# Mutational analysis of a minibinder against an LVIVD repeat-containing protein

The target was an LVIVD repeat-containing protein from Cytophagales.

Target sequence: MKHLFPPLCLRRFLSPLLLLAVFGCEINRESDPDRTFQGLRPVYATYEEIRTIQTLGPQPLKNPGKIYVKGSYLFINEPGKGIHIVDNSDPATPKKLAFVSVPANVDMAVKENVLYVDNAVDLVALDITDPRKVTVLKRIKDAYPYPSYPQQRGVQFECANPEKGVVVRWETAQLTNPKCYR

Starting binder sequence: KLEVIGDDGEDLSFFDLFSEDYEILSITPAKDEENTENTFYFRVNALDKNGDFKTFLVRLTFDDN

Predicted complex (target, then binder):
């Protein structure tokens, strides 16, 4: 008489029960319902829109940033929007001359006759030798990291897609199965 | 009008800040002042001839047009 255990009987008992349990769990997990969460969604500007720098007529100052003084002229940053140019040759009556629109601009710096501004993800050099005729000298594309995350930590958010443009702000939204977290 | 606001005995103009008497370090918004539609406040941070730090409050006012 053989004293070996019949491997076929053990295999039969394990095979049917194990297969059913494994299939049930995996299949149910794959069909889980969608989940919605309150989180943040990116708002884009197209690259063409954001990279358009124009000299406009004078604009109202609203929330001015830094001032740089060049001779009798003032260059006044308007964060998010661009740079005011003011003729201060008579300090009793400063006169708004122009506004250089630089979308999503945050800051500026001056060295000699060059005004350096951020323009979303780019660095732009402006010739300010003649404050009445400001021109673009150079654009360094993608000089800054793409803004892939909201400033807030501990939030779920819709992942940014650089092919849609540059993220210029984040807004509250209901998100379905969000894949990004900060 | 662009004017230095401060200690009543100073009698400085804005242009005096750009003389050889001062080295201008920064000119930034004066966050503790309340701007209006046509009046805006800035602080000028500078070094004087002695190397001492000075801070001036400056007011920029545009005509109402």
């Amino acid at each position: 008489m053989k004293h070996l255990f019949p491997p076929l009987c053990l295999r039969r008992f394990l095979s049917p029960l194990l297969l059913l349990a494994v299939f049930g769990c995996e299949i149910n997990r794959e069909s889980d319902p969608d989940r919605t969460f309150q989180g943040l969604r990116p708002v884009y500007a197209t690259y063409e829109e954001i990279r358009t720098i124009q000299t406009l007529g004078p604009q109202p100052l609203k929330n001015p940033g830094k001032i740089y003084v060049k001779g009798s002229y003032l260059f006044i940053n308007e964060p998010g929007k661009g740079i005011h140019i003011v003729d201060n040759s008579d300090p009793a009556t400063p006169k708004k001359l122009a506004f250089v629109s630089v979308p999503a601009n945050v800051d500026m710096a001056v060295k000699e006759n060059v005004l350096y501004v951020d323009n979303a993800v780019d660095l732009v050099a402006l010739d300010i030798t003649d404050p009445r005729k400001v021109t673009v000298l150079k654009r360094i594309k993608d000089a800054y990291p793409y803004p892939s995350y909201p400033q807030q930590r501990g939030v779920q958010f819709e992942c940014a897609n650089p092919e849609k443009g540059v993220v210029v702000r984040w807004e509250t939204a209901q998100l379905t199965n969000p894949k990004c977290y900060r | 009008k662009l004017e230095v606001i401060g200690d009543d005995g100073e009698d400085l103009s804005f242009f005096d800040l750009f003389s050889e008497d001062y080295e201008i370090l920064s000119i930034t918004p004066a966050k503790d002042e309340e701007n209006t539609e046509n009046t805006f406040y800035f602080r000028v941070n500078a070094l004087d001839k002695n190397g001492d730090f000075k801070t001036f409050l400056v007011r920029l006012t545009f005509d109402d047009n």

All structures and outcomes described here were computational predictions, and none was measured by experiment.

## 1. F18L

The first design carried F18L in the binder's helix. The starting sequence could not be placed reliably on the target, so F18 had no assignable contacts. When the mutation was introduced, predicted binding improved greatly. The binder now adopted a defined position, with L18 resting against target V69. A branched aliphatic side chain may have fitted beside this valine more easily than a rigid aromatic ring. The design became the incumbent, the best so far and the basis for further mutation.

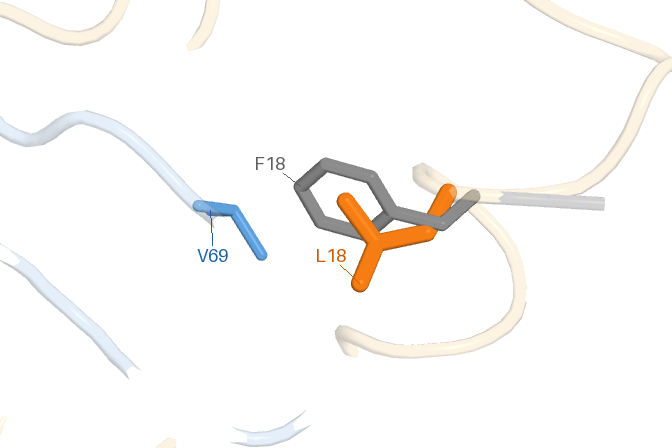
F18L beside target V69, with the old side chain in gray, the new one in orange and the target in blue. The close-ups each come from a single predicted structure, whose polar contacts are dashed; the text goes by what most predictions agree on, which may be fewer bonds.

## 2. F42I

F42I altered a residue in the binder's third strand that lay against target P64 and I67. With this mutation, the binder was predicted to bind far more loosely, and the incumbent was retained. No reliable complex emerged. Isoleucine preserved hydrophobicity but probably lacked the reach and flat face needed to cover both target residues.

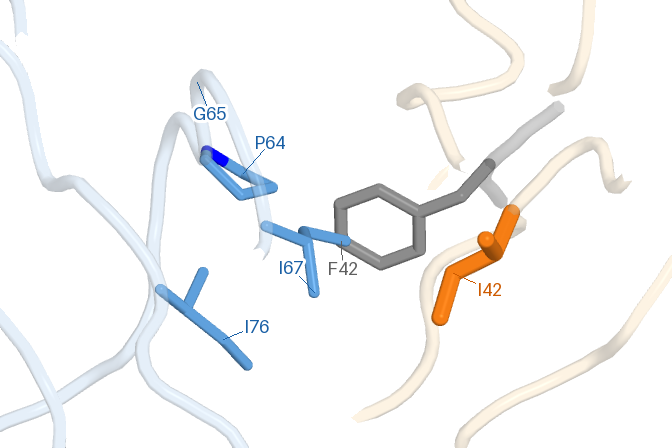
F42I with target P64, G65, I67 and I76.

## 3. K1M

K1M replaced the binder's first residue, which touched target A92. The modelled interaction benefited, and the mutation was carried forward. M1 touched the same alanine, suggesting that an uncharged, nonpolar side chain suited this small hydrophobic contact better than lysine did.

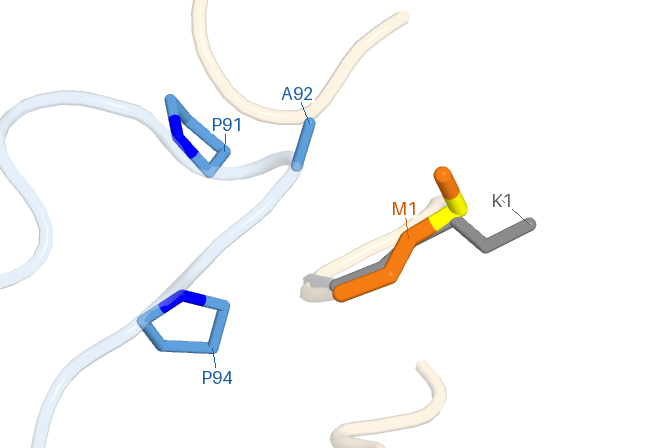
K1M with target P91, A92 and P94.

## 4. L2F and F42L

This design combined L2F with F42L. In the incumbent, the backbone of L2 was hydrogen-bonded to that of target P91, while binder F42 covered target P64 and I67. The pair rendered the binder far less potent in prediction and was discarded. The variant had no dependable placement on the target. Removal of the F42 ring was a plausible cause, given the result of F42I, but the effect of enlarging binder position 2 could not be separated from it.

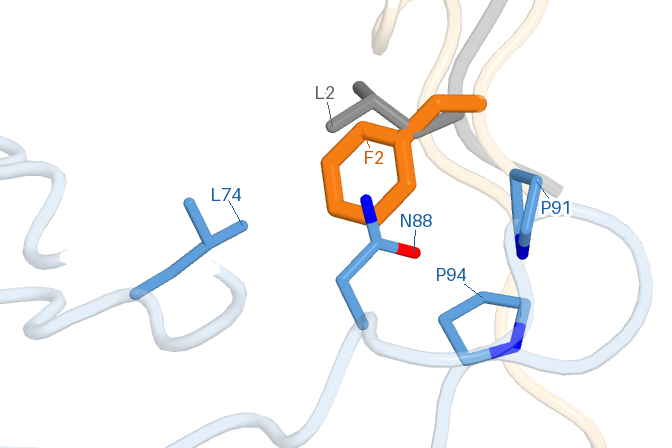
L2F with target L74, N88, P91 and P94.

## 5. L60W and F62W

L60W and F62W placed tryptophans in the binder's fourth strand. L60 had contacted target P94, and F62 had sat among target L61, V86, P94 and K96. As far as predicted binding went, the combination was severely detrimental, and the incumbent stood. The complex could no longer be modelled with confidence. The bulky indole rings may have overfilled an already occupied surface, although neither mutation was tested alone.

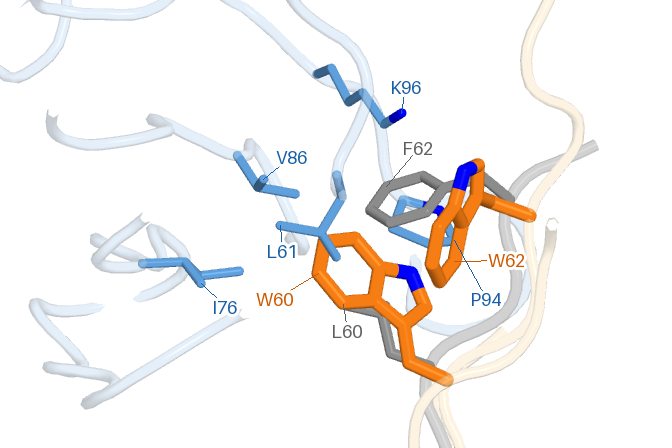
L60W and F62W with target L61, I76, V86, P94 and K96.

## 6. D63P

D63P changed a residue in the binder's C-terminal loop that had no persistent contact with the target. Once proline was introduced, computed binding weakened sharply, and the mutation was rejected. P63 did lie against target T93 and P94, but the added contact brought no net benefit. Proline restricts backbone geometry and lacks an amide hydrogen, so it may have distorted the chain immediately after binder F62.

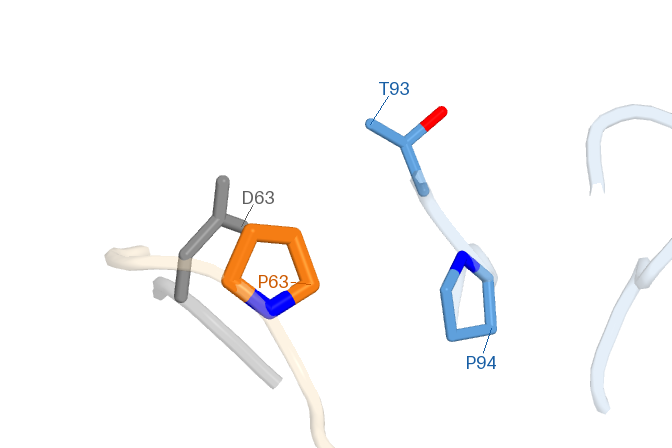
D63P with target T93 and P94.

## 7. N45D

N45D added a negative charge to the binder's third strand, where N45 had no regular partner on the target. This variant was predicted to bind more tightly and became the incumbent. D45 also lacked a regular partner, so direct contacts did not explain the gain.

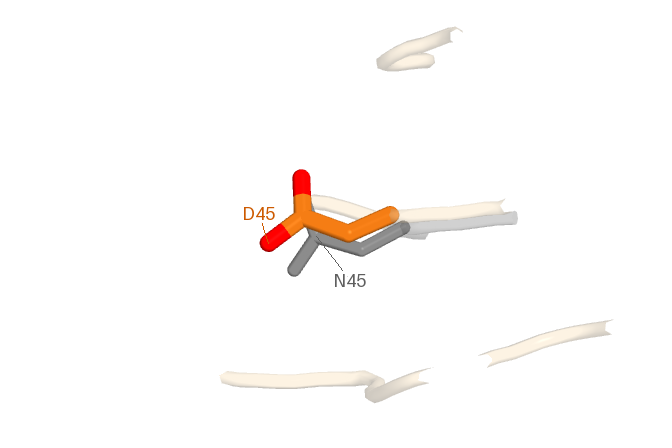
N45D, with no target residue near enough to be drawn.

## 8. L2Y

L2Y replaced a binder leucine that now touched target L74 as well as forming its backbone hydrogen bond with target P91. The predicted interaction suffered greatly, and the incumbent was kept. Y2 contacted target L74, N88 and P94 and formed a hydrogen bond with N88, but the backbone bond to P91 was absent. Accommodating the larger ring may have pulled the binder's first strand out of alignment, at a cost the new contacts did not repay.

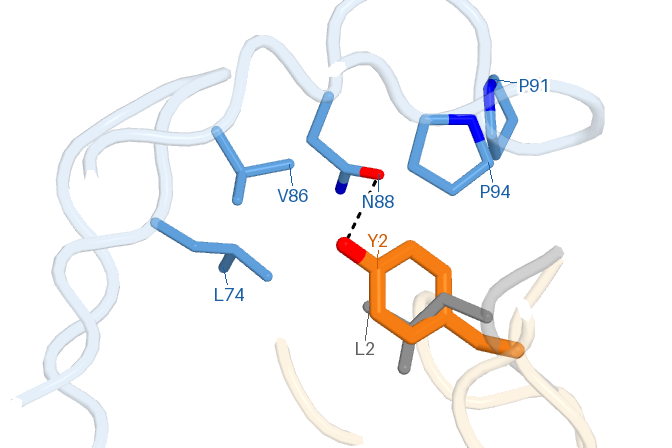
L2Y with target L74, V86, N88, P91 and P94.

## 9. F15L

F15L altered a residue of the binder's helix that leaned on target P91. It rendered the binder more potent in the model and was adopted. L15 leaned on the same proline, so the contacts offered no clear explanation, though leucine may have fitted this edge of the target loop more comfortably than phenylalanine.

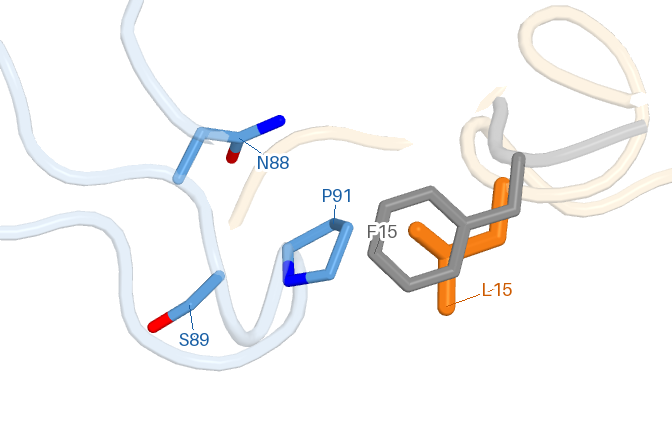
F15L with target N88, S89 and P91.

## 10. L2V and L60N

L2V and L60N replaced two binder leucines. L2 had touched target L74 and bonded to the backbone of target P91, while L60 had rested on target P94. For predicted binding, the pair was strongly detrimental, and neither mutation was kept. No credible bound arrangement was found. Shortening one side chain and making the other polar probably eroded hydrophobic packing, but the share due to each was unknown.

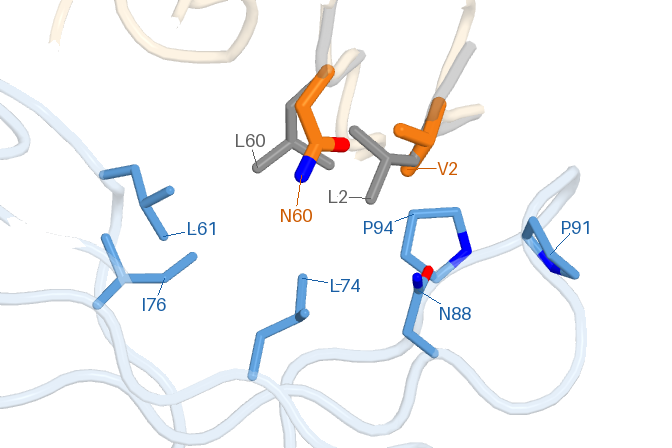
L2V and L60N with target L61, L74, I76, N88, P91 and P94.

## 11. F14M and P29T

F14M in the binder's helix was paired with P29T in its second strand. F14 had only grazed target V69 and N88, whereas P29 had sat against target G65. When both were introduced, expected binding weakened greatly, leaving the incumbent in place. The binder's position on the target became uncertain. Glycine leaves the backbone exposed for close packing, which a proline ring may have exploited better than threonine, although loss of the F14 ring could equally have been responsible.

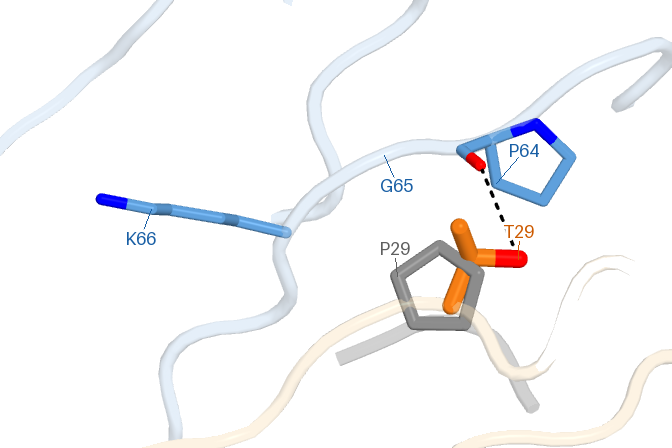
P29T with target P64, G65 and K66.

## 12. R43Y

R43Y exchanged a charged residue for an aromatic one in the binder's third strand, where R43 made no sustained target contact. The variant was predicted to bind about as well as the incumbent and did not replace it. Y43 likewise made no sustained contact, consistent with a position outside the interface.

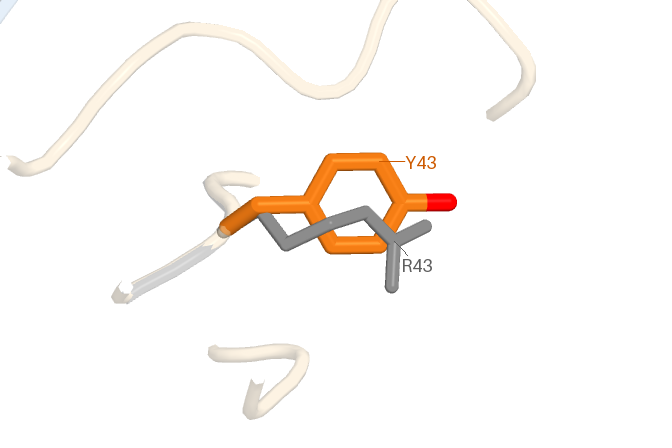
R43Y, with no target residue within drawing distance.

## 13. L15Y and K31D

This design combined L15Y in the binder's helix with K31D in a loop. L15 had touched target P91, and K31 had no stable target partner. The computed interaction benefited, and both mutations entered the incumbent.

Y15 preserved the contact with target P91 while forming hydrogen bonds with target D90 and the backbone of target S89. D31 remained unengaged. Elsewhere, binder N65 settled against target P60 and formed hydrogen bonds with target K96 and the backbone of target L61. Tyrosine plausibly suited its site by offering a ring to the proline and a hydroxyl to the polar groups beside it. The gain nevertheless belonged to the pair, since an indirect effect of K31D could not be excluded.

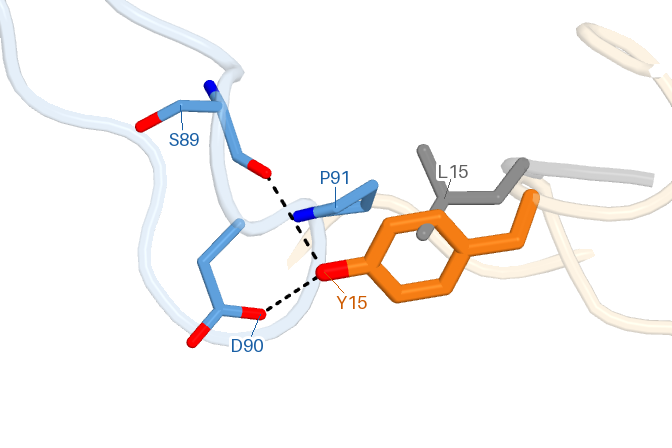
L15Y with target S89, D90 and P91.

## 14. F14Q

F14Q put a polar amide in place of a binder ring that, in the new incumbent, lay against target P91. The mutation left the binder less potent in prediction and was dropped. Q14 made no lasting target contact, and neighbouring Y15 lost its packing against target P91. Binder M1 gained contact with that proline, as did binder N65 with target L61, but these apparently did not compensate. F14 may therefore have served both to cover the proline and to position Y15.

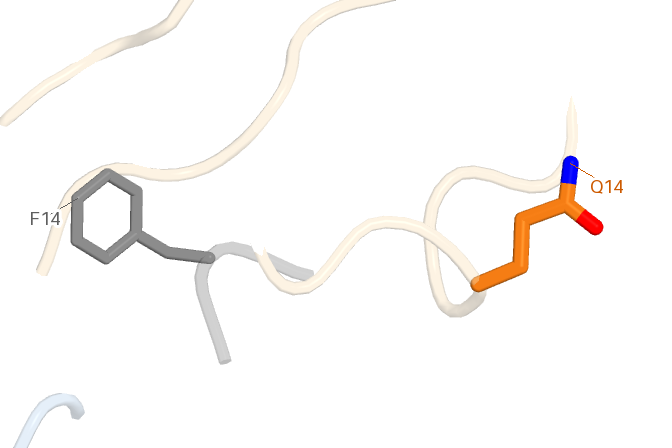
F14Q, with the previous binder superimposed on the new pose and no target residue close enough to be shown.

## 15. D7E and A46V

D7E lengthened an acidic side chain in a binder loop, and A46V enlarged a residue in the third strand. Neither original residue consistently touched the target. In terms of modelled binding, the pair was essentially neutral, and the incumbent was unchanged. E7 and V46 did not engage the target either, which probably accounted for the lack of effect.

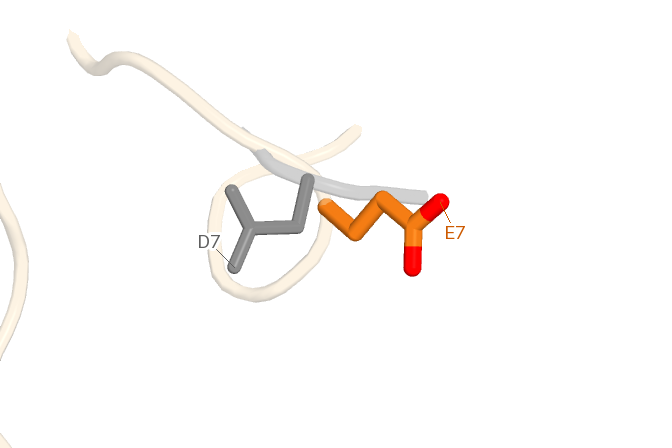
D7E, with no target residue near enough to appear.

## 16. D63P

D63P was introduced again, now into the incumbent carrying Y15 and D31, where D63 still had no persistent target contact. With proline present, predicted binding weakened greatly, and the design was rejected. P63 merely brushed target T93 and P94, while binder N65 lost its contact with target P60 and its hydrogen bonds to target L61 and K96. Proline probably redirected the binder's tail. Because it had also been harmful before those N65 contacts formed, their loss was unlikely to be the whole explanation.

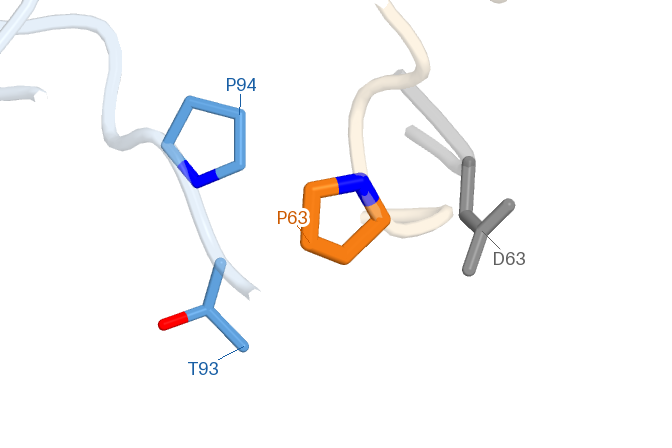
D63P alongside target T93 and P94.

## 17. R43Y

R43Y was also repeated in this background, in which binder R43 remained without a steady target partner. This time the variant was predicted to bind more loosely, and arginine was retained. Y43 did not engage the target, but binder N65 lost its hold on target P60, L61 and K96. The earlier incumbent had lacked those interactions, which may explain why the same mutation had then been neutral. The contacts did not reveal how position 43 influenced the tail.

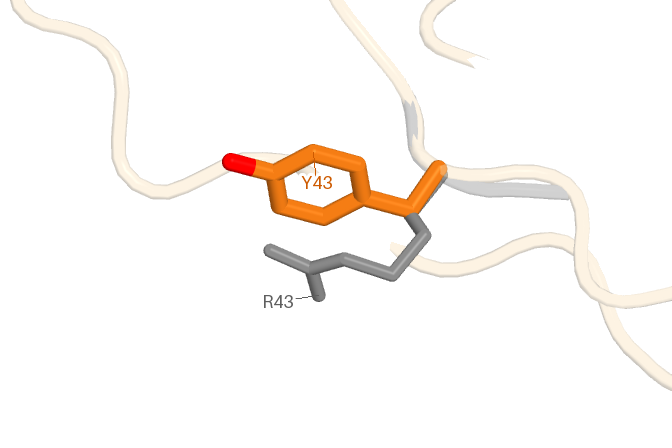
R43Y, with no target residue close enough to be included.

## 18. Y15V

Y15V replaced the binder tyrosine that rested on target P91 and hydrogen-bonded to target S89 and D90. The predicted interaction suffered, and the incumbent stood. V15 scarcely reached the proline and formed neither hydrogen bond. Binder F14 also lost contact with target P91, and binder N65 with target P60 and L61, while binder L2 and L18 regained contact with target L74 and V69, respectively. Valine, being short and without a hydroxyl, probably let the binder shift on the target. Since D31 was unchanged, this comparison supported a contribution from tyrosine itself.

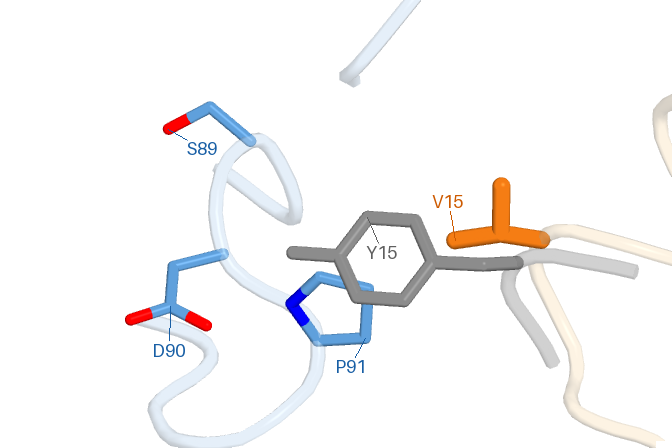
Y15V with target S89, D90 and P91.

## The final design and the preferences of the target

The best design overall was design 13, which carried K1M, F15Y, F18L, K31D and N45D relative to the starting sequence. It was predicted to bind far better than the start, and its interface was modelled with confidence.

Final binder sequence: MLEVIGDDGEDLSFYDLLSEDYEILSITPADDEENTENTFYFRVDALDKNGDFKTFLVRLTFDDN

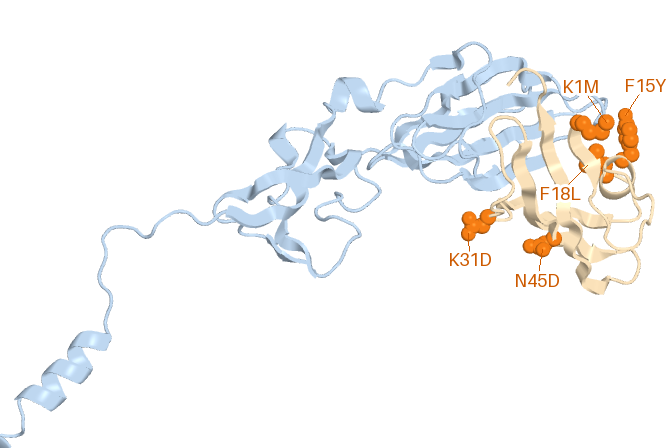
The whole final complex, with the target in pale blue, the binder in pale orange and the side chains that differ from the start as orange spheres.

The predictions favored a largely hydrophobic interface aligned by backbone hydrogen bonds, from binder L2 to target P91 and from binder I27 to target I67. Binder phenylalanines supplied much of the packing: F40 against target L61, K62 and P64, F42 against target P64 and I67, and F62 against target L61, V86, P94 and K96. The evidence for a particular side chain was clearest for phenylalanine at binder position 42 and leucine at position 2. Binder F62, L60 and P29, the last of which covered target G65, were changed only in pairs, and I27 and F40 were never varied.

Around the target loop from S89 to A92, the models preferred a binder with nonpolar methionine at position 1, phenylalanine at 14, and tyrosine at 15 to combine packing with hydrogen bonding. Leucine at binder position 18 first established a defined complex, although its contact with target V69 did not persist in the final model. Aspartate was favored at binder position 45 for no evident structural reason, while D31 was never assessed alone. The best model also had a tail that let binder N65 reach target P60, L61 and K96.

The predictions argued against aliphatic replacements for binder F42, tyrosine at position 2, paired tryptophans at 60 and 62, glutamine at 14, valine at 15 and proline at 63, as well as tyrosine at 43 once the tail was engaged. Overall, they favored adding polar contacts at the rim while preserving the backbone pairing and the close fit of the hydrophobic side chains.